# Changing a nanobody against a type I restriction enzyme R domain protein

The starting design is a nanobody that sets its three CDR loops against the strands and neighbouring loops of a bacterial target, a type I restriction enzyme R protein N-terminal domain-containing protein. Every structure and outcome here is computed, and none has been measured.

The target sequence: MNNDINPPETISDFITGRPLPNEGAEANRQAVERYLVGEKAFQPADIDVNYPIAVMLGTEIYRSRIDLIVHVSGRIVMAIKCAAGSLESRQREIVAGARLLTSYQVPLSVVSDGRTAVVYDTVSGKKIGTGMDAIPGRKAAVQLARNTEFVPYPADRHERESIIFKSYDAMNVNITRKEAG

The starting nanobody, numbered sequentially rather than by an antibody scheme: EVQLVESGGGLVQPGGSLRLSCAASGFPFDASQMSWVRQAPGKGLEWVAVIDGAGNITDYVDSVKGRFTISRDNAKKSLYLQMNSLRAEDTAVYYCARVRSWDPSSDTYEFDVRGQGTLVTVSS

The two are predicted to dock like this:
Amino acid sequence: MNNDINPPETISDFITGRPLPNEGAEANRQAVERYLVGEKAFQPADIDVNYPIAVMLGTEIYRSRIDLIVHVSGRIVMAIKCAAGSLESRQREIVAGARLLTSYQVPLSVVSDGRTAVVYDTVSGKKIGTGMDAIPGRKAAVQLARNTEFVPYPADRHERESIIFKSYDAMNVNITRKEAG
Amino acid sequence: EVQLVESGGGLVQPGGSLRLSCAASGFPFDASQMSWVRQAPGKGLEWVAVIDGAGNITDYVDSVKGRFTISRDNAKKSLYLQMNSLRAEDTAVYYCARVRSWDPSSDTYEFDVRGQGTLVTVSS
Repeated sequence: MNNDINPPETISDFITGRPLPNEGAEANRQAVERYLVGEKAFQPADIDVNYPIAVMLGTEIYRSRIDLIVHVSGRIVMAIKCAAGSLESRQREIVAGARLLTSYQVPLSVVSDGRTAVVYDTVSGKKIGTGMDAIPGRKAAVQLARNTEFVPYPADRHERESIIFKSYDAMNVNITRKEAG
Repeated sequence: EVQLVESGGGLVQPGGSLRLSCAASGFPFDASQMSWVRQAPGKGLEWVAVIDGAGNITDYVDSVKGRFTISRDNAKKSLYLQMNSLRAEDTAVYYCARVRSWDPSSDTYEFDVRGQGTLVTVSS
């Protein structure tokens, strides 16, 4: 009699301890979470998982989540999209999210699959580093928080940036929700 | 140490108004999405209102829309709930809460920190 052992249906989030589906997309976020804590000296309390974001489109609100945010010294310093496939195709989404997430532009926008990363300067939208090593460690993040002039995204551009965020984010949701199994 | 301290509750007649305040400390308040939740006697927690970190985007449970207004002052690290046209069914302990996550499939918020609450009693 052959007894196959099924893999667990859920795993625990490294930061929050909450159950997650045992799926490849979750594995990437877990890899990034473990890297930030294990290799970059962040504490779990510095990191929020599936952080809510809302943007205004005319009179309608579009709600979504940012995979990870990192905060030190009372400031969010990084917004991170945990992705599979082409990381650079996610630049517009995470930069728009980082501009609109809070009362100021979050200075670093990061896309990572846990094996590599691309880091963008949120204000300019320009790539400033590639590879997991381009993600700052906690000490550098504290210095960034001290040295950055945190300014809001210009109000007259909010709706345009909100449309950009929704367009890319809604594509991710549709792809994820595709009924094929 | 994360703290949320509510105040401003009390006894009020139906149709009256109250303003609740919440003093926040120990976390990046202006980066945090915040909420008011309430618990009526013998009931579970009910989400009442939510506000984004910038203070620009709000939402409310249907039963309070048009009567309650959530706001924040990031310089003072304070969250507010203006409650107008109060009804007996608004009687509850009101809690200031920090949003941890939002689940789009159930359209529910999860909260990781809340204060000890402030009692609002609406009675003639």

In CDR1, Pro28 rests on target Gly74 and Asp30 forms a salt bridge with target Arg75. In CDR2, Ile57 covers a hydrophobic patch of target Ala54, Val55, Met56 and Ile61, while Asp59 pairs with target Arg63. CDR3 lays Trp102 and Pro104 along the target strand from Arg63 to Arg65, and its Glu110 pairs with target Arg18.

1. What does Asp30Tyr+Tyr109Leu do to the starting design? Predicted affinity falls, so the start remains the incumbent. Asp30 had its salt bridge and a backbone hydrogen bond to target Thr102, while Tyr109 in CDR3 hydrogen-bonded to target Arg63. Losing a charge and a hydroxyl could matter, but the candidate cannot be placed reliably on the target, and neither change can be singled out.

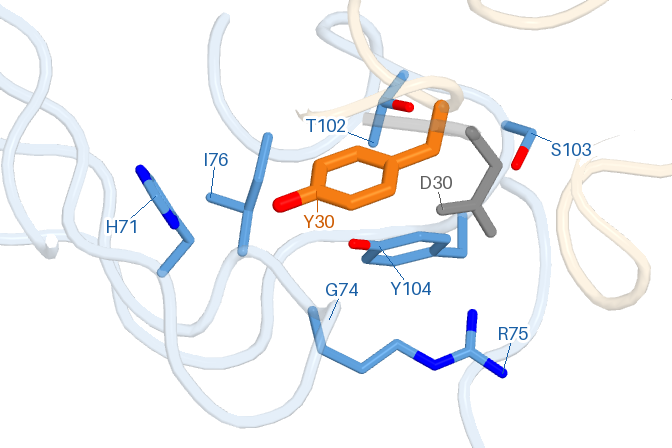
Asp30Tyr near target Arg75 and Thr102, with the old side chain gray, the new one orange and target residues blue. Dashes in these pictures mark polar contacts in a single prediction; some don't hold up in repeat predictions, and the text doesn't count them.

2. How does Pro28Phe+Arg100Thr fare? It is predicted to bind more weakly and is dropped. Rigid Pro28 sat against target Gly74, whereas Arg100 in CDR3 only grazed target Thr16 and the stretch from Val49 to Pro52. The new pose is again too uncertain to explain the loss.

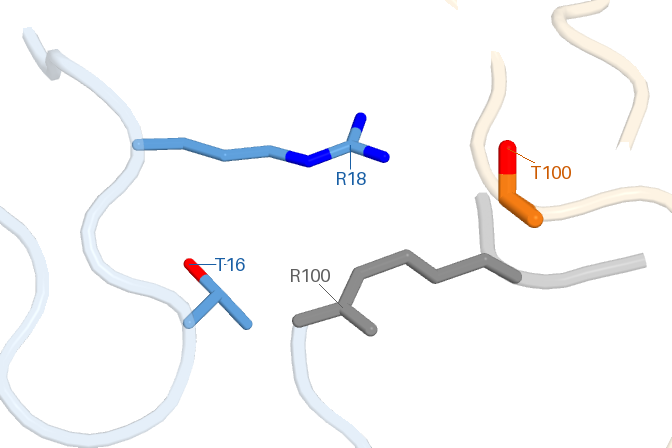
Arg100Thr with target Thr16 and Arg18.

3. What about Asp52Ile, in CDR2? Predicted affinity rises, making this the incumbent. The aspartate had no lasting contact. Isoleucine lightly touches target Ala54, and binder Asp59 now packs against target Ile61. A nonpolar side chain probably suits the edge of this hydrophobic patch better than a charge with no partner on the target.

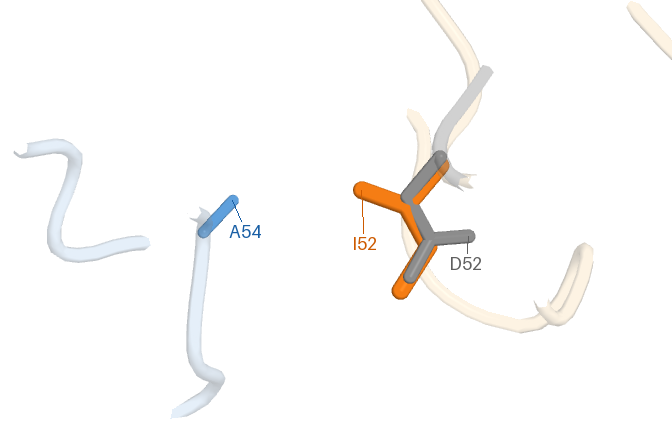
Asp52Ile beside target Ala54.

4. What comes of Trp102Tyr+Glu110Asp in CDR3? The candidate is predicted to bind more tightly, and both changes carry forward. Tyrosine keeps tryptophan's packing on target Arg63 and Ser64, adds target Pro52, and makes a backbone-to-backbone hydrogen bond with target Asn50. Binder Tyr109 also settles against Arg63. The shorter Asp110 simply retains the salt bridge to target Arg18, though this pairing cannot apportion the credit.

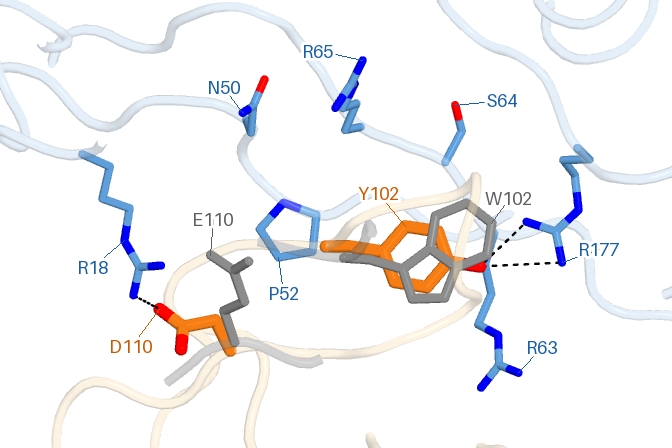
Trp102Tyr+Glu110Asp with target Arg18, Asn50, Pro52, Arg63 and Ser64.

5. Where does Tyr109Phe lead? Predicted affinity is about the same, and the incumbent stays. Phenylalanine still lies against target Arg63 but lacks the hydroxyl that hydrogen-bonded to it. Binder Asp107 also loses its salt bridge to Arg63, and binder Ala31 its backbone hydrogen bond to target Thr102. The ring may matter more here than the hydroxyl.

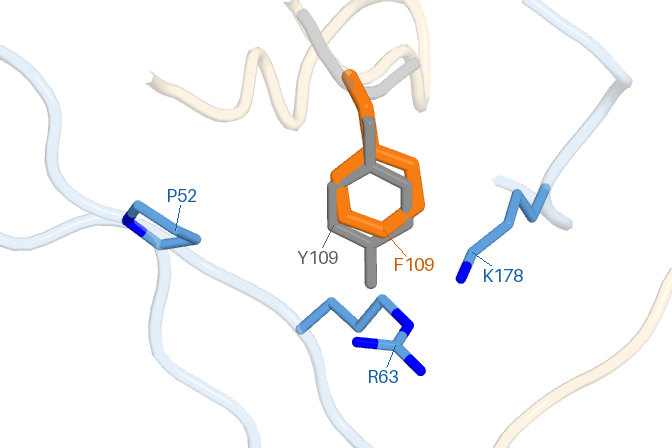
Tyr109Phe with target Pro52, Arg63 and Lys178.

6. What happens with Pro104Ser? Predicted affinity falls, so proline stays. Its ring packed against target Arg65, while serine finds no stable partner. A small polar residue gives up that contact and may also leave CDR3 more flexible.

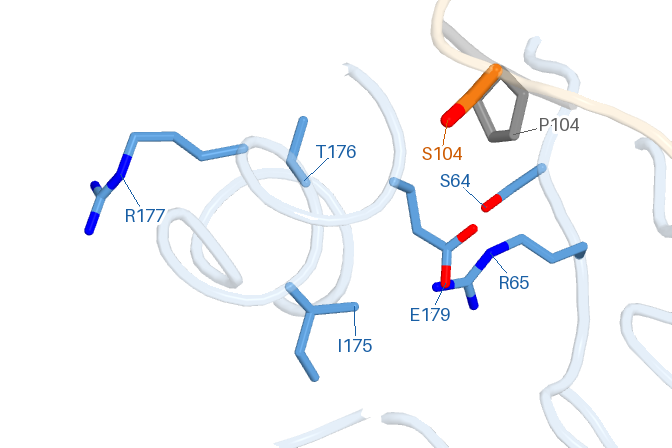
Pro104Ser near target Ser64, Arg65 and Arg177.

7. How does Gly55Glu, in CDR2, compare? It is predicted to bind more tightly and becomes the incumbent. Where glycine made no consistent contact, glutamate reaches target His158, packing against it and forming a hydrogen bond. Binder Gln33 gains packing on target Tyr51 and hydrogen bonds to the backbone of target Pro52 and Leu101, although binder Ala54 leaves target Ser103. The benefit plausibly reflects both the new partner and this wider resettling.

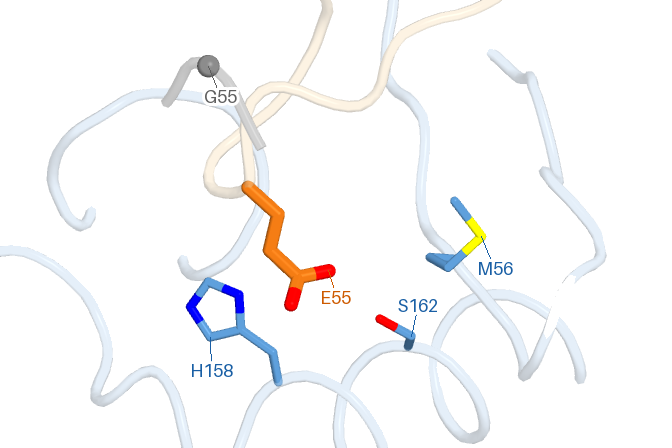
Gly55Glu with target Met56, His158 and Ser162, the old binder laid onto the new pose.

8. And Ile52Leu+Ile57Trp? Predicted affinity falls sharply, and both isoleucines stay. In the incumbent, Ile52 packs against target Pro52, Ile53 and Ala54, of which leucine keeps only Ala54. Tryptophan at 57 stays on the hydrophobic patch but misses target Val55. CDR1 also loses contacts with target Thr102, Ser103 and Tyr104. This surface seems to need a particular shape as well as hydrophobicity, though either change could be responsible.

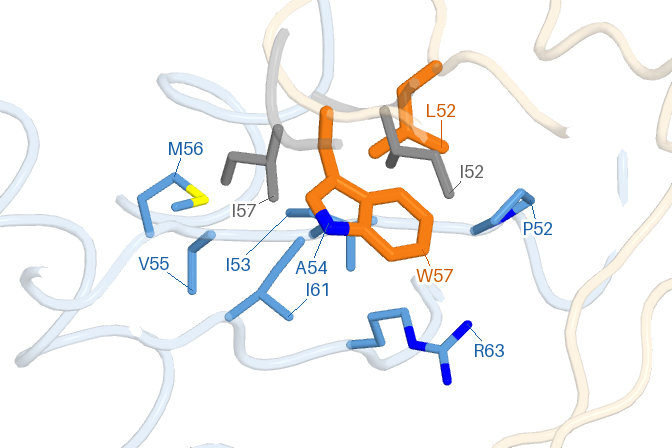
Ile52Leu+Ile57Trp with target Pro52 through Met56, Ile61 and Arg63.

9. What is the effect of Glu55Gly+Tyr102Gly? The candidate is predicted to bind far more weakly and is set aside. Position 55 loses its hold on target His158. Gly102 preserves the backbone bond to target Asn50 but has no side chain to cover target Pro52, Arg63 and Ser64. The nanobody shifts, bringing its Pro104 onto Arg63 while its Gln33 and Ile52 shed contacts. Both missing side chains probably contribute.

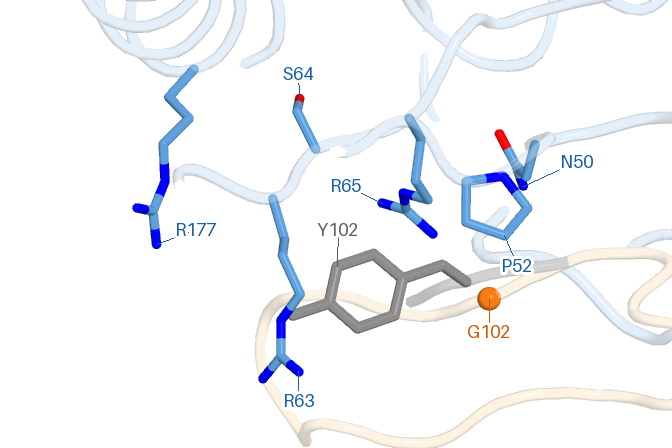
Tyr102Gly with target Asn50, Pro52, Arg63 and Ser64.

10. What does Tyr102Trp do alone? Predicted affinity falls, and tyrosine is kept. Tryptophan still covers target Arg63 and Ser64 but loses target Pro52 and the backbone bond to target Asn50, while binder Asp59 comes off target Ile61. With Asp110 unchanged, this supports a benefit from tyrosine itself, perhaps because its smaller ring lets the backbones meet.

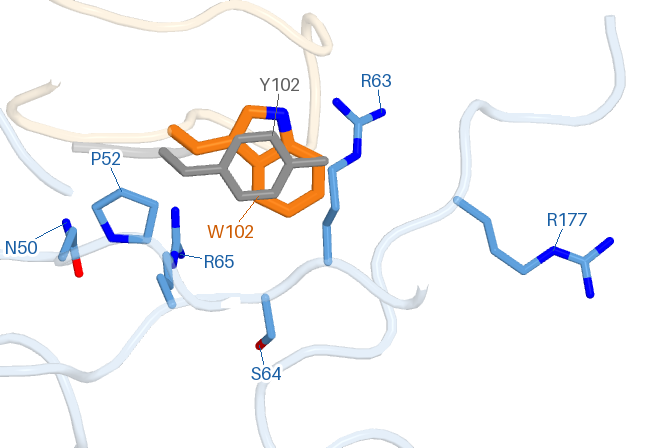
Tyr102Trp beside target Asn50, Pro52, Arg63 and Ser64.

11. How about Tyr102Ile? This candidate is predicted to bind more weakly than the incumbent, which stands. Isoleucine holds on to target Asn50 and Pro52 but not target Arg63 and Ser64. Binder Pro104 and Asp107 also lose target Arg65 and Arg63, respectively. Of the residues tried here, only tyrosine combines the backbone bond with broad packing, which likely explains its advantage.

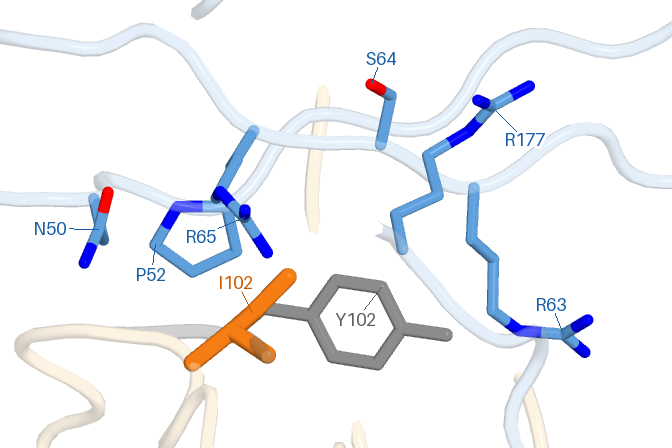
Tyr102Ile among target Asn50, Pro52, Arg63 and Arg65.

12. What follows from Pro104Trp? Predicted affinity falls, and the change is discarded. Tryptophan keeps the contact with target Arg65 and adds target Arg177, so contacts alone do not explain the result. Since serine also fares worse, proline's restraint on the loop may be what counts.

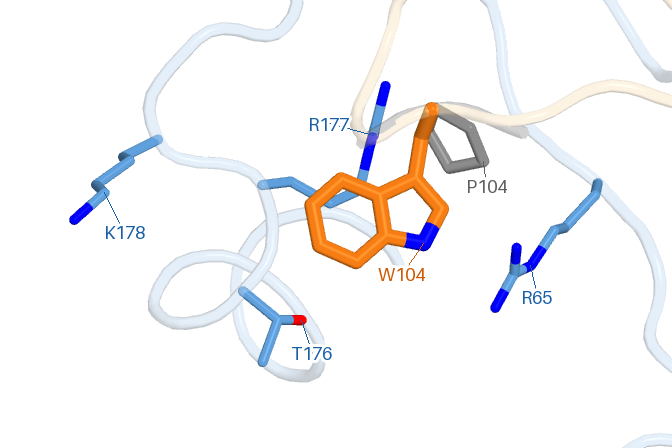
Pro104Trp with target Arg65 and Arg177.

13. How does Val99Leu, in CDR3, turn out? It is predicted to bind more tightly and takes over as incumbent. Valine packed against target Pro52, whereas the longer leucine only brushes it. The contacts offer no clear reason for the gain.

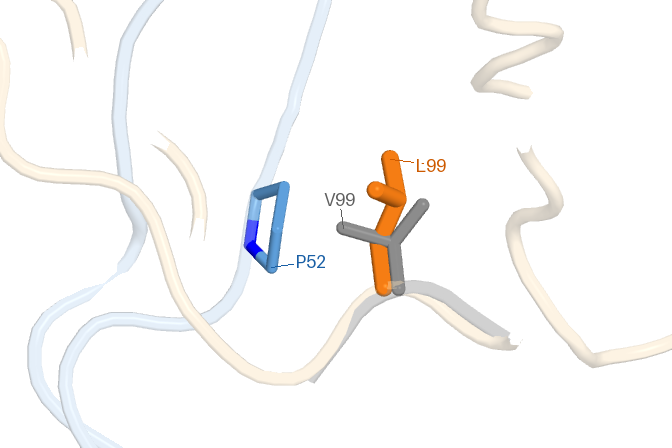
Val99Leu beside target Pro52.

14. What does Arg100Leu bring? Predicted affinity is essentially unchanged, so arginine remains. It sits near target Arg18, another positive charge, while leucine just skims target Val49 through Pro52. Removing the apparent repulsion brings no clear benefit, suggesting that it costs little.

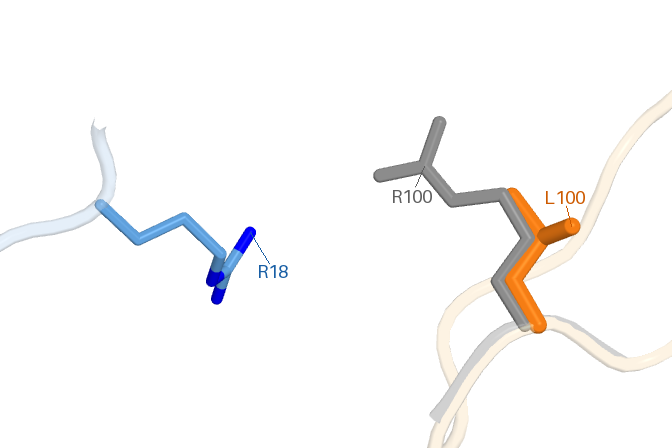
Arg100Leu with target Arg18.

15. What about Gly53Ile+Ala54Asn, in CDR2? Predicted affinity falls steeply, and the incumbent holds. Gly53 lay lightly against target Leu100 through Thr102, and isoleucine instead meets target Ser103. Binder Ala54 had packing and a backbone-to-backbone hydrogen bond with target Leu100, whereas asparagine merely grazes target His158. Binder Ala31 gains target Ile76 but loses target Thr102 and Tyr104, and binder Gln33 loses its bond to target Leu101. Extra bulk at either position may push this turn out of place.

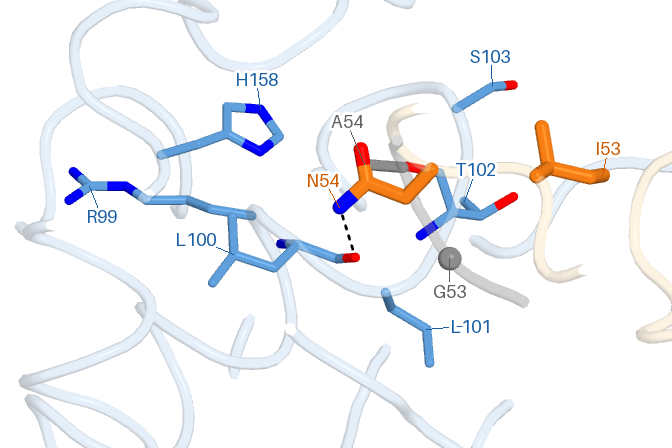
Gly53Ile+Ala54Asn with target Arg99 through Ser103 and His158.

The best design overall is candidate 13, carrying Asp52Ile+Gly55Glu+Val99Leu+Trp102Tyr+Glu110Asp. It is predicted to bind far more tightly than the start, with a confidently modelled interface.

Its sequence: EVQLVESGGGLVQPGGSLRLSCAASGFPFDASQMSWVRQAPGKGLEWVAVIIGAENITDYVDSVKGRFTISRDNAKKSLYLQMNSLRAEDTAVYYCARLRSYDPSSDTYDFDVRGQGTLVTVSS

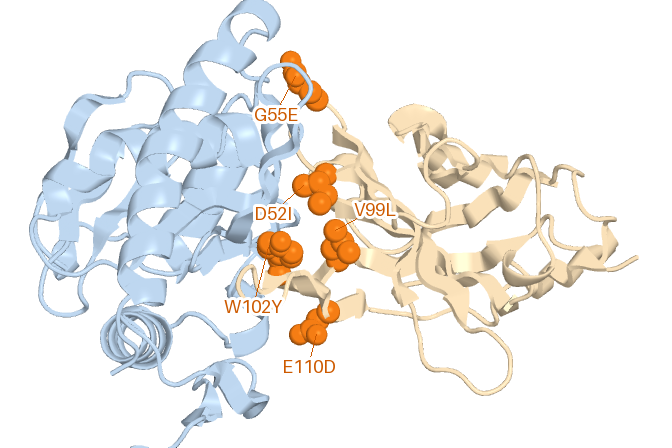
The final complex, with the target pale blue, the binder pale orange and side chains that differ from the start as orange spheres.

So what does this target want from a binder? In CDR2, the predictions favor isoleucines at 52 and 57 over the target's hydrophobic strand, small residues at 53 and 54 beside target Leu100, and glutamate at 55 reaching target His158. In CDR3 they favor leucine at 99, tyrosine at 102, proline at 104 and an aromatic ring at 109. Binder Asp59 and Asp107 supply negative charge around target Arg63, while binder Asp30, Ala31 and Gln33 hold CDR1 through hydrogen bonds involving backbone.

The predictions argue against enlarging 53 and 54 together, swapping the isoleucine pair for leucine and tryptophan, or stripping both 55 and 102 to glycine. Tryptophan is also disfavored at 102 and 104, where fit appears to matter more than size.